# Mutating a minibinder against a STAS/SEC14 domain-containing protein

The surface covered by the starting binder combines hydrophobic side chains, exposed backbone and a few charges, spread over helices, strands and loops. It belongs to a STAS/SEC14 domain-containing protein from Cytophagales, and the binder was a three-helix design of 66 residues. All structures were modelled, and every gain, loss or preservation of binding was computed rather than measured.

Target sequence: MSAALQDIVDLSFRDDLGLLFSRWLRQVDDAEVRQGYEASLALAAPRRARYWLLDMRRRGMVSTAATRWVMEAFLPRLVATLSGHVYLAYLISPAHESELPSVVSNAPPADDRCRVQVFTDEPSAMQWLAHNRQLNLPHAQSTPTTTGT

Starting binder: MDEEEEKERLKRAIIALARKHEALLSPVMRAQAINQLAYADGDDEYAVKNLREFLDYLREYFERRQ

Modelled complex:
């Protein structure tokens, strides 16, 4: 990851959890949105990481053009690259979540292999990702041996 | 109308539009709407412009899917 990119996102992959962490560090412009998402995918692809926590609490507002790019260009390519269902947990500030409809989770016509959920606390986001990962694992034991505490 | 009043008007319009079309609201678009609403509460100098553009995109999004 380049020095400029490290100013935008803090990327890591936890092998023991099977989770990619994409932690956005400050307000970004449209090019930086693309760079951060592309770098996240670049980390994910060789690892086949389908379970992402995207910490957006510090990123701030992005333009509608950036949103359109995510929705219409990036997410379809993400799903195509990773094959299978991809799970994105967006960690955001707690305001406004209850003001939008949450009980109608119809799959849109675009691509329902990309499952997105919004959270306001990290433990809940991690539980959701871990739960879905467990459901998609083979029945054989695949849990890492790292959980000593 | 000052910027704070216009921000609140746009936030309410986004919420109302999403409720009106809840059957068409994808989880990804819901996540983007929550993000826009949450960060508009800050003092981002572009908040009003971003909310207006997002509201237009949301209308376009629902119109294509009706």
């Amino acid at each position: 990851m380049s020095a400029a990119l490290q100013d935008i996102v803090d990327l890591s992959f936890r092998d023991d959890l099977g989770l990619l962490f994409s932690r956005w560090l400050r307000q970004v412009d449209d090019a930086e949105v693309r760079q951060g998402y592309e770098a996240s995918l670049a980390l994910a692809a060789p690892r086949r990481a389908r379970y992402w926590l995207l910490d957006m609490r510090r990123r701030g507002m992005v333009s509608t053009a950036a949103t359109r790019w995510v929705m219409e260009a990036f997410l379809p390519r993400l799903v195509a690259t990773l094959s299978g269902h991809v799970y994105l947990a967006y960690l955001i500030s707690p305001a406004h979540e209850s003001e939008l409809p949450s009980v109608v989770s119809n799959a849109p016509p675009a691509d329902d292999r990309c499952r997105v959920q919004v959270f306001t606390d990290e433990p809940s986001a991690m539980q959701w990702l871990a739960h879905n990962r467990q459901l998609n694992l083979p029945h054989a034991q695949s849990t890492p041996t790292t959980t000593g505490t | 109308m000052d910027e704070e009043e216009e921000k609140e008007r746009l936030k309410r319009a986004i919420i109302a539009l999403a409720r009106k079309h809840e059957a068409l609201l994808s989880p990804v678009m819901r996540a983007q709407a929550i993000n826009q609403l949450a960060y508009a509460d800050g003092d981002d100098e572009y908040a009003v412009k971003n909310l207006r553009e997002f509201l237009d995109y949301l209308r376009e999004y629902f119109e294509r899917r009706q």

Mutations always refer to the binder, and the partners that binder residues touch always belong to the target.

## 1. A18R+I34N

A18, in helix 1, grazed target L100 and P101, while I34, in helix 2, packed against I92, E97 and L100. Predicted binding was greatly reduced, and no reliable complex emerged. A polar amide may suit that largely hydrophobic patch poorly, or arginine may have been too bulky.

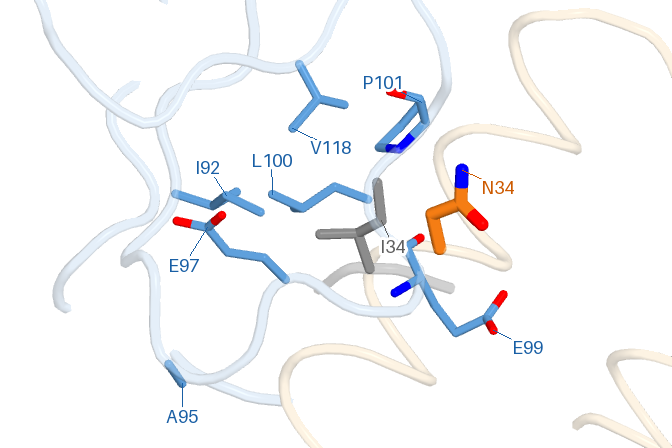
I34N near target I92, E97 and L100, with the old side chain gray, the new one orange and target residues blue. Each close-up shows one of several predicted models, with close polar atoms joined by dashes; the text counts only contacts that most of the models share.

## 2. N35D+E53R

N35, in helix 2, lay loosely against target R59, G60, V62 and I92, and E53, in helix 3, brushed T64. The pair came out behind in the prediction. Its placement was too uncertain to show which change of charge mattered.

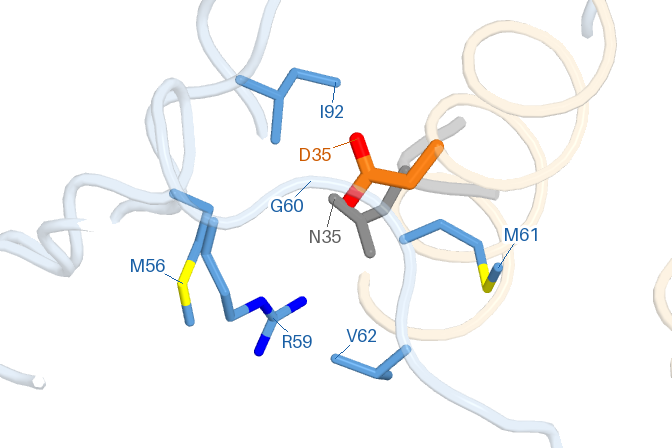
N35D near target R59, G60, V62 and I92.

## 3. D2S

D2, at the start of helix 1, had no lasting target contact. Predicted binding was essentially unchanged. Serine made none either, and the starting design was retained.

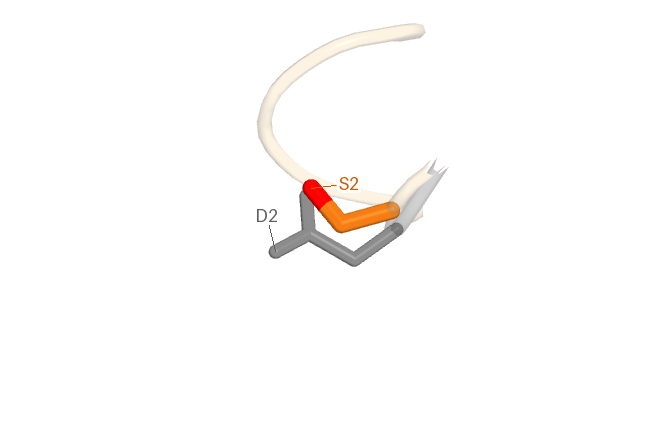
D2S, with the old binder overlaid on the new pose and no target residue close enough to draw.

## 4. A38V

A38, in helix 2, only skimmed target A95 and H96. Predicted binding improved, making this the best design so far. Valine packed against A95, and the better fill probably outweighed a lost hydrogen bond between the binder's L37 backbone and H96.

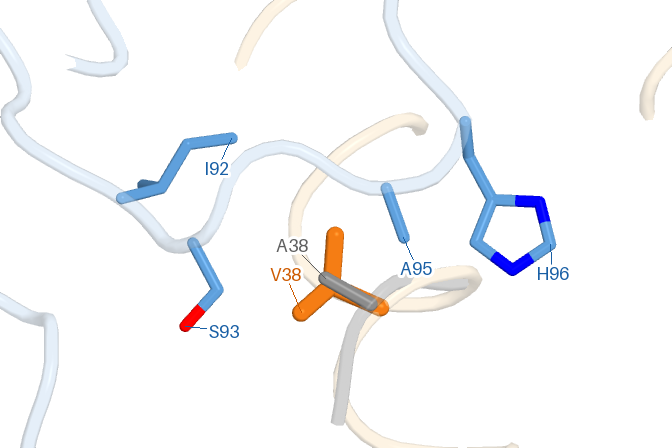
A38V near target I92, S93, A95 and H96.

## 5. R30V+E53K

R30, in helix 2, hydrogen-bonded to the backbone of target E97 and P101, and E53 rested on T64. Predicted affinity was much lower, with no dependable binding mode. Valine cannot replace arginine's side-chain hydrogen bonds, although the charge reversal at 53 may also have contributed.

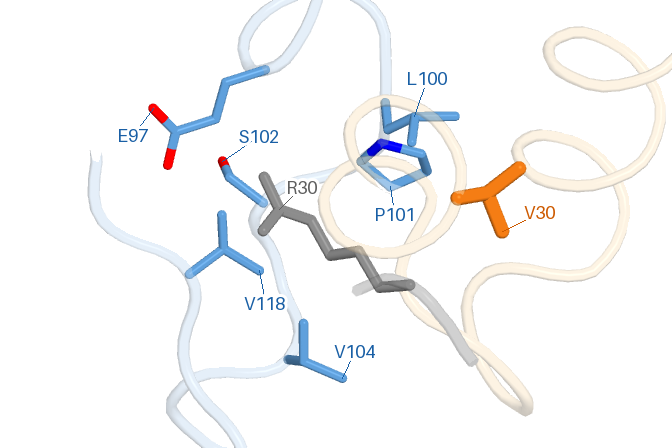
R30V near target E97, L100 and P101, with the variant overlaid on the earlier pose.

## 6. N50D+R64Y

In helix 3, N50 packed on target M61 and hydrogen-bonded through its backbone to T64, while R64 formed a salt bridge with E72 close to the like-charged R68. The variant was expected to be a weaker binder. D50 kept only the M61 packing and Y64 found no steady partner, so either lost polar interaction could be responsible.

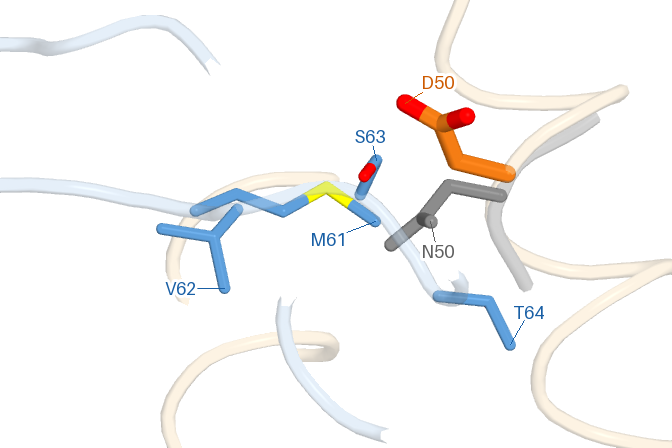
N50D near target M61, V62, S63 and T64.

## 7. Q32K+E53F

Q32, in helix 2, lay against target T67 and M71, and E53 against T64. This pair fell far behind in the prediction and could not be placed reliably. Lysine may have brought an unpaired charge beside M71, but the effect of phenylalanine could not be separated.

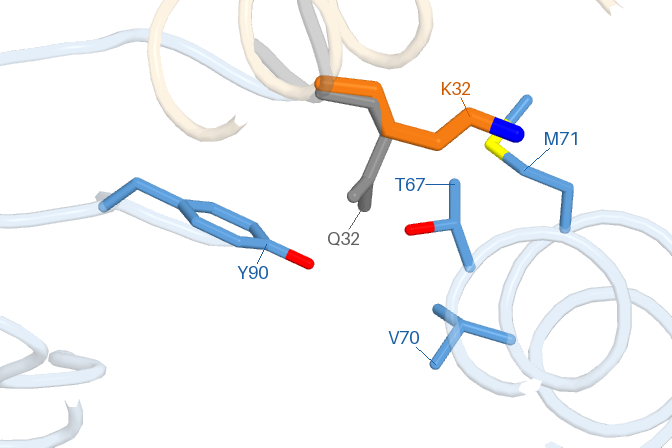
Q32K near target T67, V70, M71 and Y90, with the variant overlaid on the earlier pose.

## 8. Q32R+I34L

Q32 again started from its contacts with target T67 and M71, and I34 from those with I92, E97 and L100. Predicted binding was far weaker, and the complex was ill-defined. As in step 7, positive charge at 32 was a plausible cause, though leucine's different branching might also have disturbed packing.

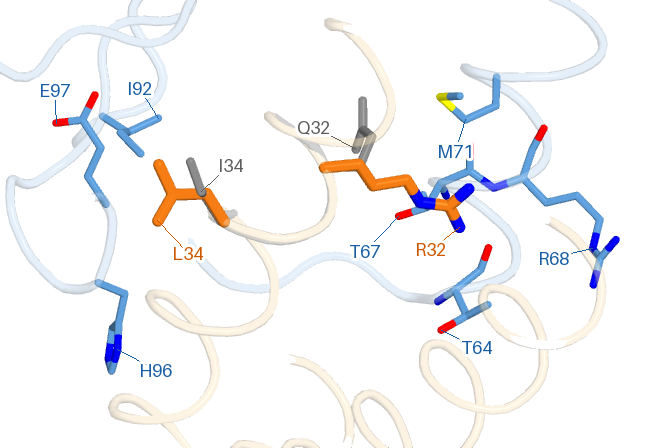
Q32R+I34L near target T67, R68, M71, I92 and E97, with the variant overlaid on the earlier pose.

## 9. Q32N+D41E

Shortening Q32, beside target T67 and M71, was combined with lengthening D41, a loop residue that packed on and hydrogen-bonded to H96. Predicted affinity stayed about level, and neither mutation was kept. N32 still reached T67 and E41 preserved the hydrogen bond, suggesting that these conservative exchanges retained enough of the original chemistry.

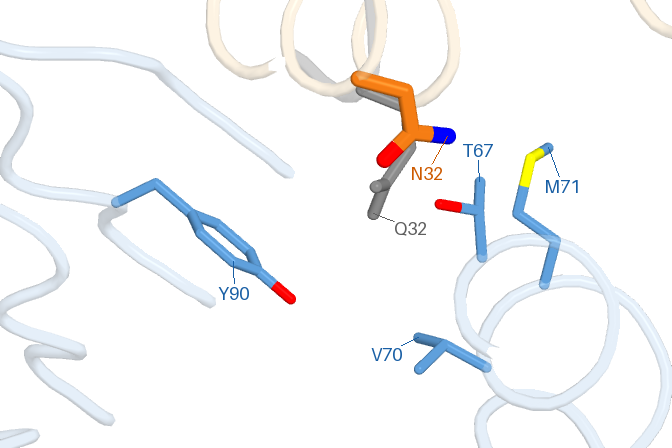
Q32N near target T67, V70, M71 and Y90.

## 10. Q32Y+Y46F

Q32 touched target T67 and M71, whereas Y46, in helix 3, had no steady partner. Predicted binding was stronger, and both mutations were carried forward. Y32 packed against V62, T67 and V70 and hydrogen-bonded to target Y37, while F46 remained out of contact. A ring with a polar tip plausibly suited this site, although neither mutation was tested alone.

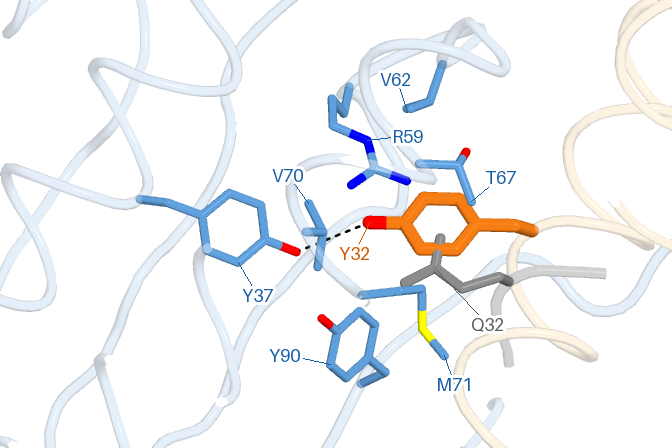
Q32Y near target Y37, V62, T67 and V70.

## 11. F54S

F54, in helix 3, hydrogen-bonded through its backbone to target T64. Predicted affinity dropped sharply. Serine scarcely reached T64, and the hydrogen bonds from binder Y32 to target Y37 and from binder N35 to V62 disappeared. Since a backbone bond needs no particular side chain, the ring probably helped hold the binder's helices in position.

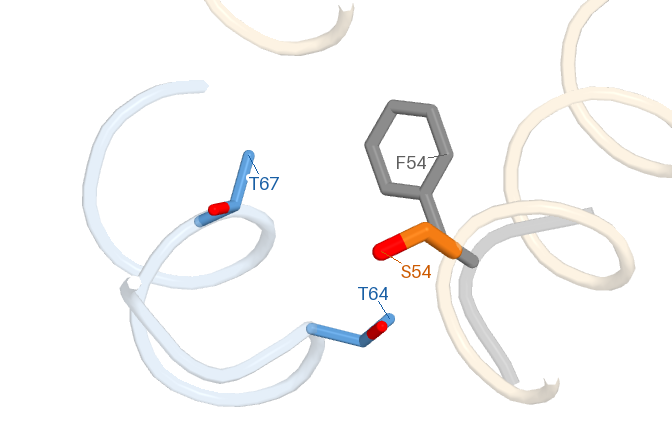
F54S near target T64 and T67.

## 12. A18K+L25G

A18 packed on target P101, and L25, in the loop after helix 1, on P101 and V103. The variant was expected to be a much weaker binder. K18 reached V103, but G25 lost contact and the binder shifted, giving up helix 1 contacts with E99 and P101. Lysine's bulk, or glycine's flexibility and missing side chain, may have unsettled this edge.

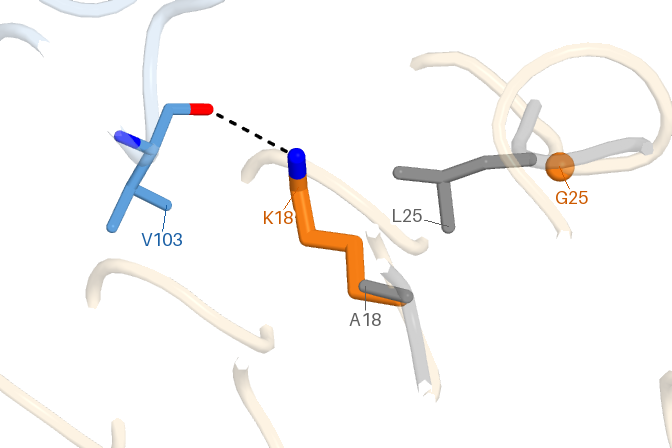
A18K+L25G near target V103, with the old binder overlaid on the new pose.

## 13. N35L

N35 now hydrogen-bonded to the backbone of target G60 and V62 and touched M61. The mutation came out far ahead in the prediction and joined the best design so far. Leucine packed on Y90 in a target strand, and binder Y32 gained packing on M71 and L75 and a hydrogen bond to Y90. Hydrophobic burial apparently outweighed the lost amide bonds and some contacts of binder residues 25 to 28.

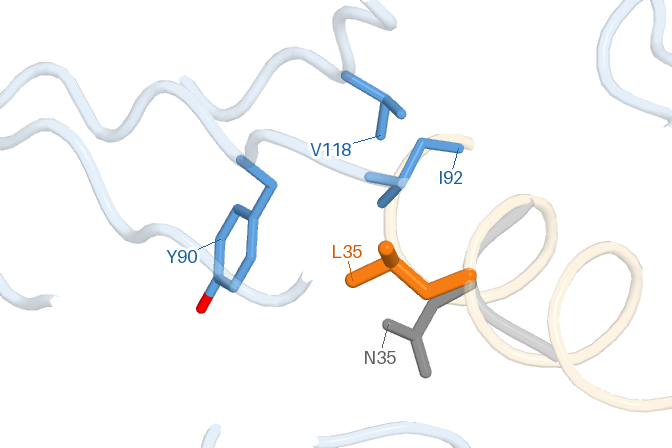
N35L near target Y90, I92 and V118, with the old binder overlaid on the new pose.

## 14. A47V

A47, in helix 3, was only marginally in contact with target M61. Predicted binding hardly moved, so alanine was retained. Valine packed on M61, a gain perhaps offset by binder L37 and F54 losing their packing on L100 and T64, respectively.

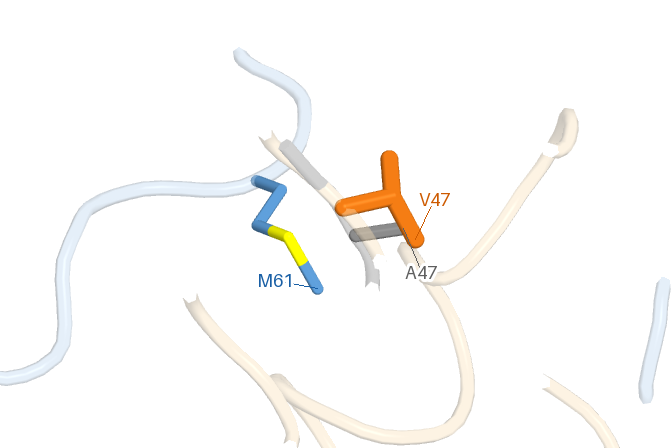
A47V beside target M61.

## 15. E22A+V28A

E22, in helix 1, had by now no steady partner, and V28, in helix 2, packed on target V116. Predicted affinity was higher, and both alanines were kept. A22 packed on V104 and N106 and formed backbone-to-backbone hydrogen bonds with N106 and A107, while A28 still touched V116. Binder L25 also engaged S105. Smaller side chains may have let this target loop approach, but their separate contributions were unresolved.

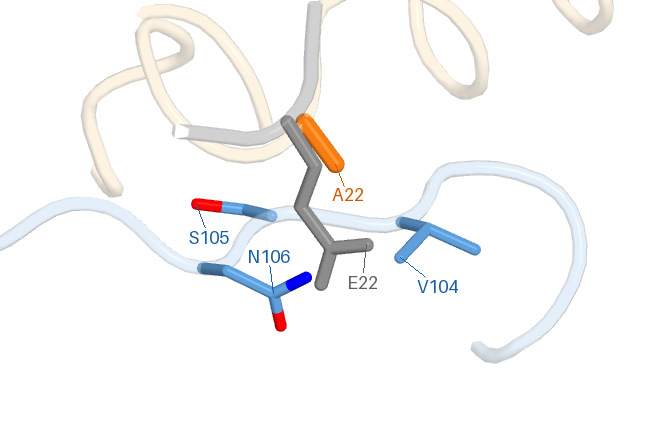
E22A near target V104, S105 and N106.

## 16. L37M

Binder L37, in helix 2, made only glancing contact with target E99, S102 and V103. Predicted binding was much the same, and the mutation was not adopted. Methionine merely brushed V103, consistent with a peripheral position.

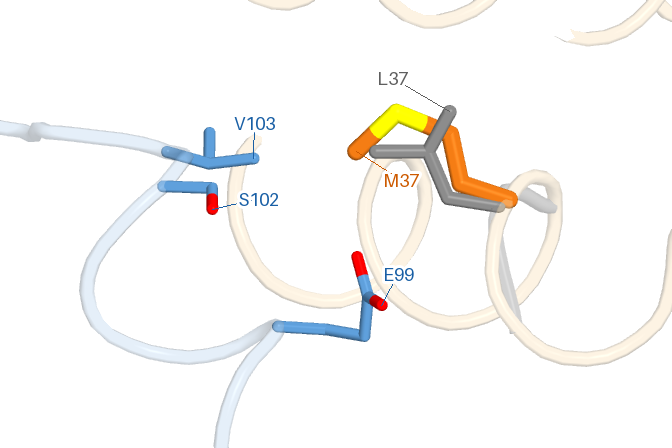
L37M near target E99, S102 and V103.

## 17. Y39M+F46W

Y39, in helix 2, hydrogen-bonded to the backbone of target M56 and packed on G60 and M61, while F46 now lay against M61 and S63. The prediction showed no clear difference, and neither mutation was retained. M39 traded the hydrogen bond for packing on M56, and W46 added V62, so gains and losses may have balanced.

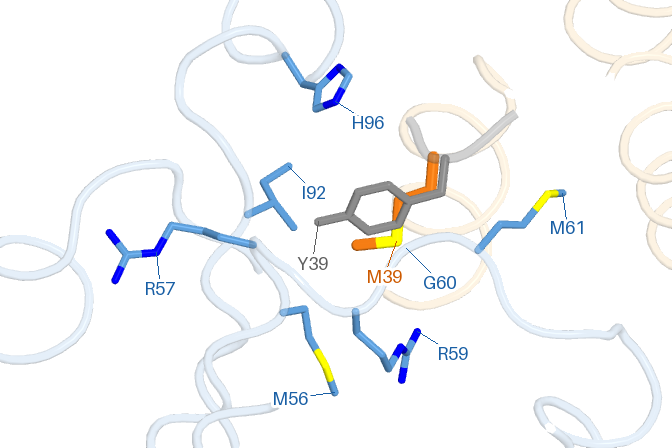
Y39M near target M56, G60 and M61.

## What the predictions favor

The best design overall came from step 15 and carried E22A+V28A+Q32Y+N35L+A38V+Y46F. Its predicted binding was far stronger than that of the starting design, and its interface was modelled with confidence.

Final binder: MDEEEEKERLKRAIIALARKHAALLSPAMRAYAILQLVYADGDDEFAVKNLREFLDYLREYFERRQ

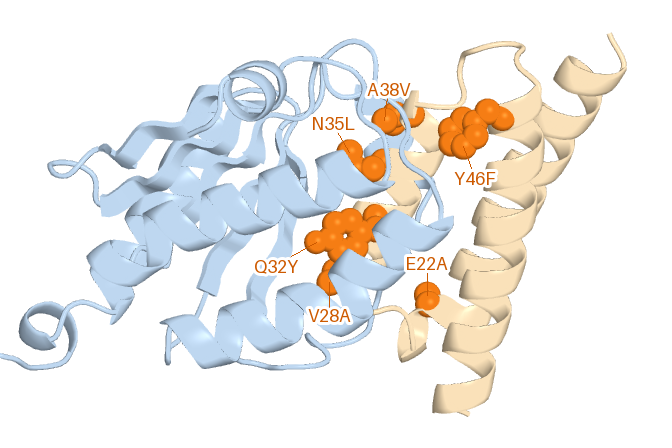
The final complex, with the target pale blue, the binder pale orange and side chains that differ from the start shown as orange spheres.

The predictions favored a largely hydrophobic face on binder helix 2. Leucine at 35, against target M56 and Y90, had the clearest individual support, followed by valine at 38, which ended beside H96 and E99. Tyrosine at 32 combined packing on V70, M71 and L75 with a hydrogen bond to Y90, and isoleucine at 34 covered L100, V103 and V118.

Around this center, the favored design used alanines at 22 and 28, leucine at 25 against target S105, and arginine at 30 to bond with target backbone. In helix 3, it kept N50 and the bulky F54 beside target T64, with binder E60 and R64 paired to target R68 and E72.

The clearest change to avoid was shrinking F54 to serine. Positive charge at 18 or 32, glycine at 25, and replacement of R30, I34, N50, E53 or R64 also accompanied weaker predicted binding, though only in paired mutations. The substitutions tried at 2, 37, 39, 41 and 47 left the prediction about level.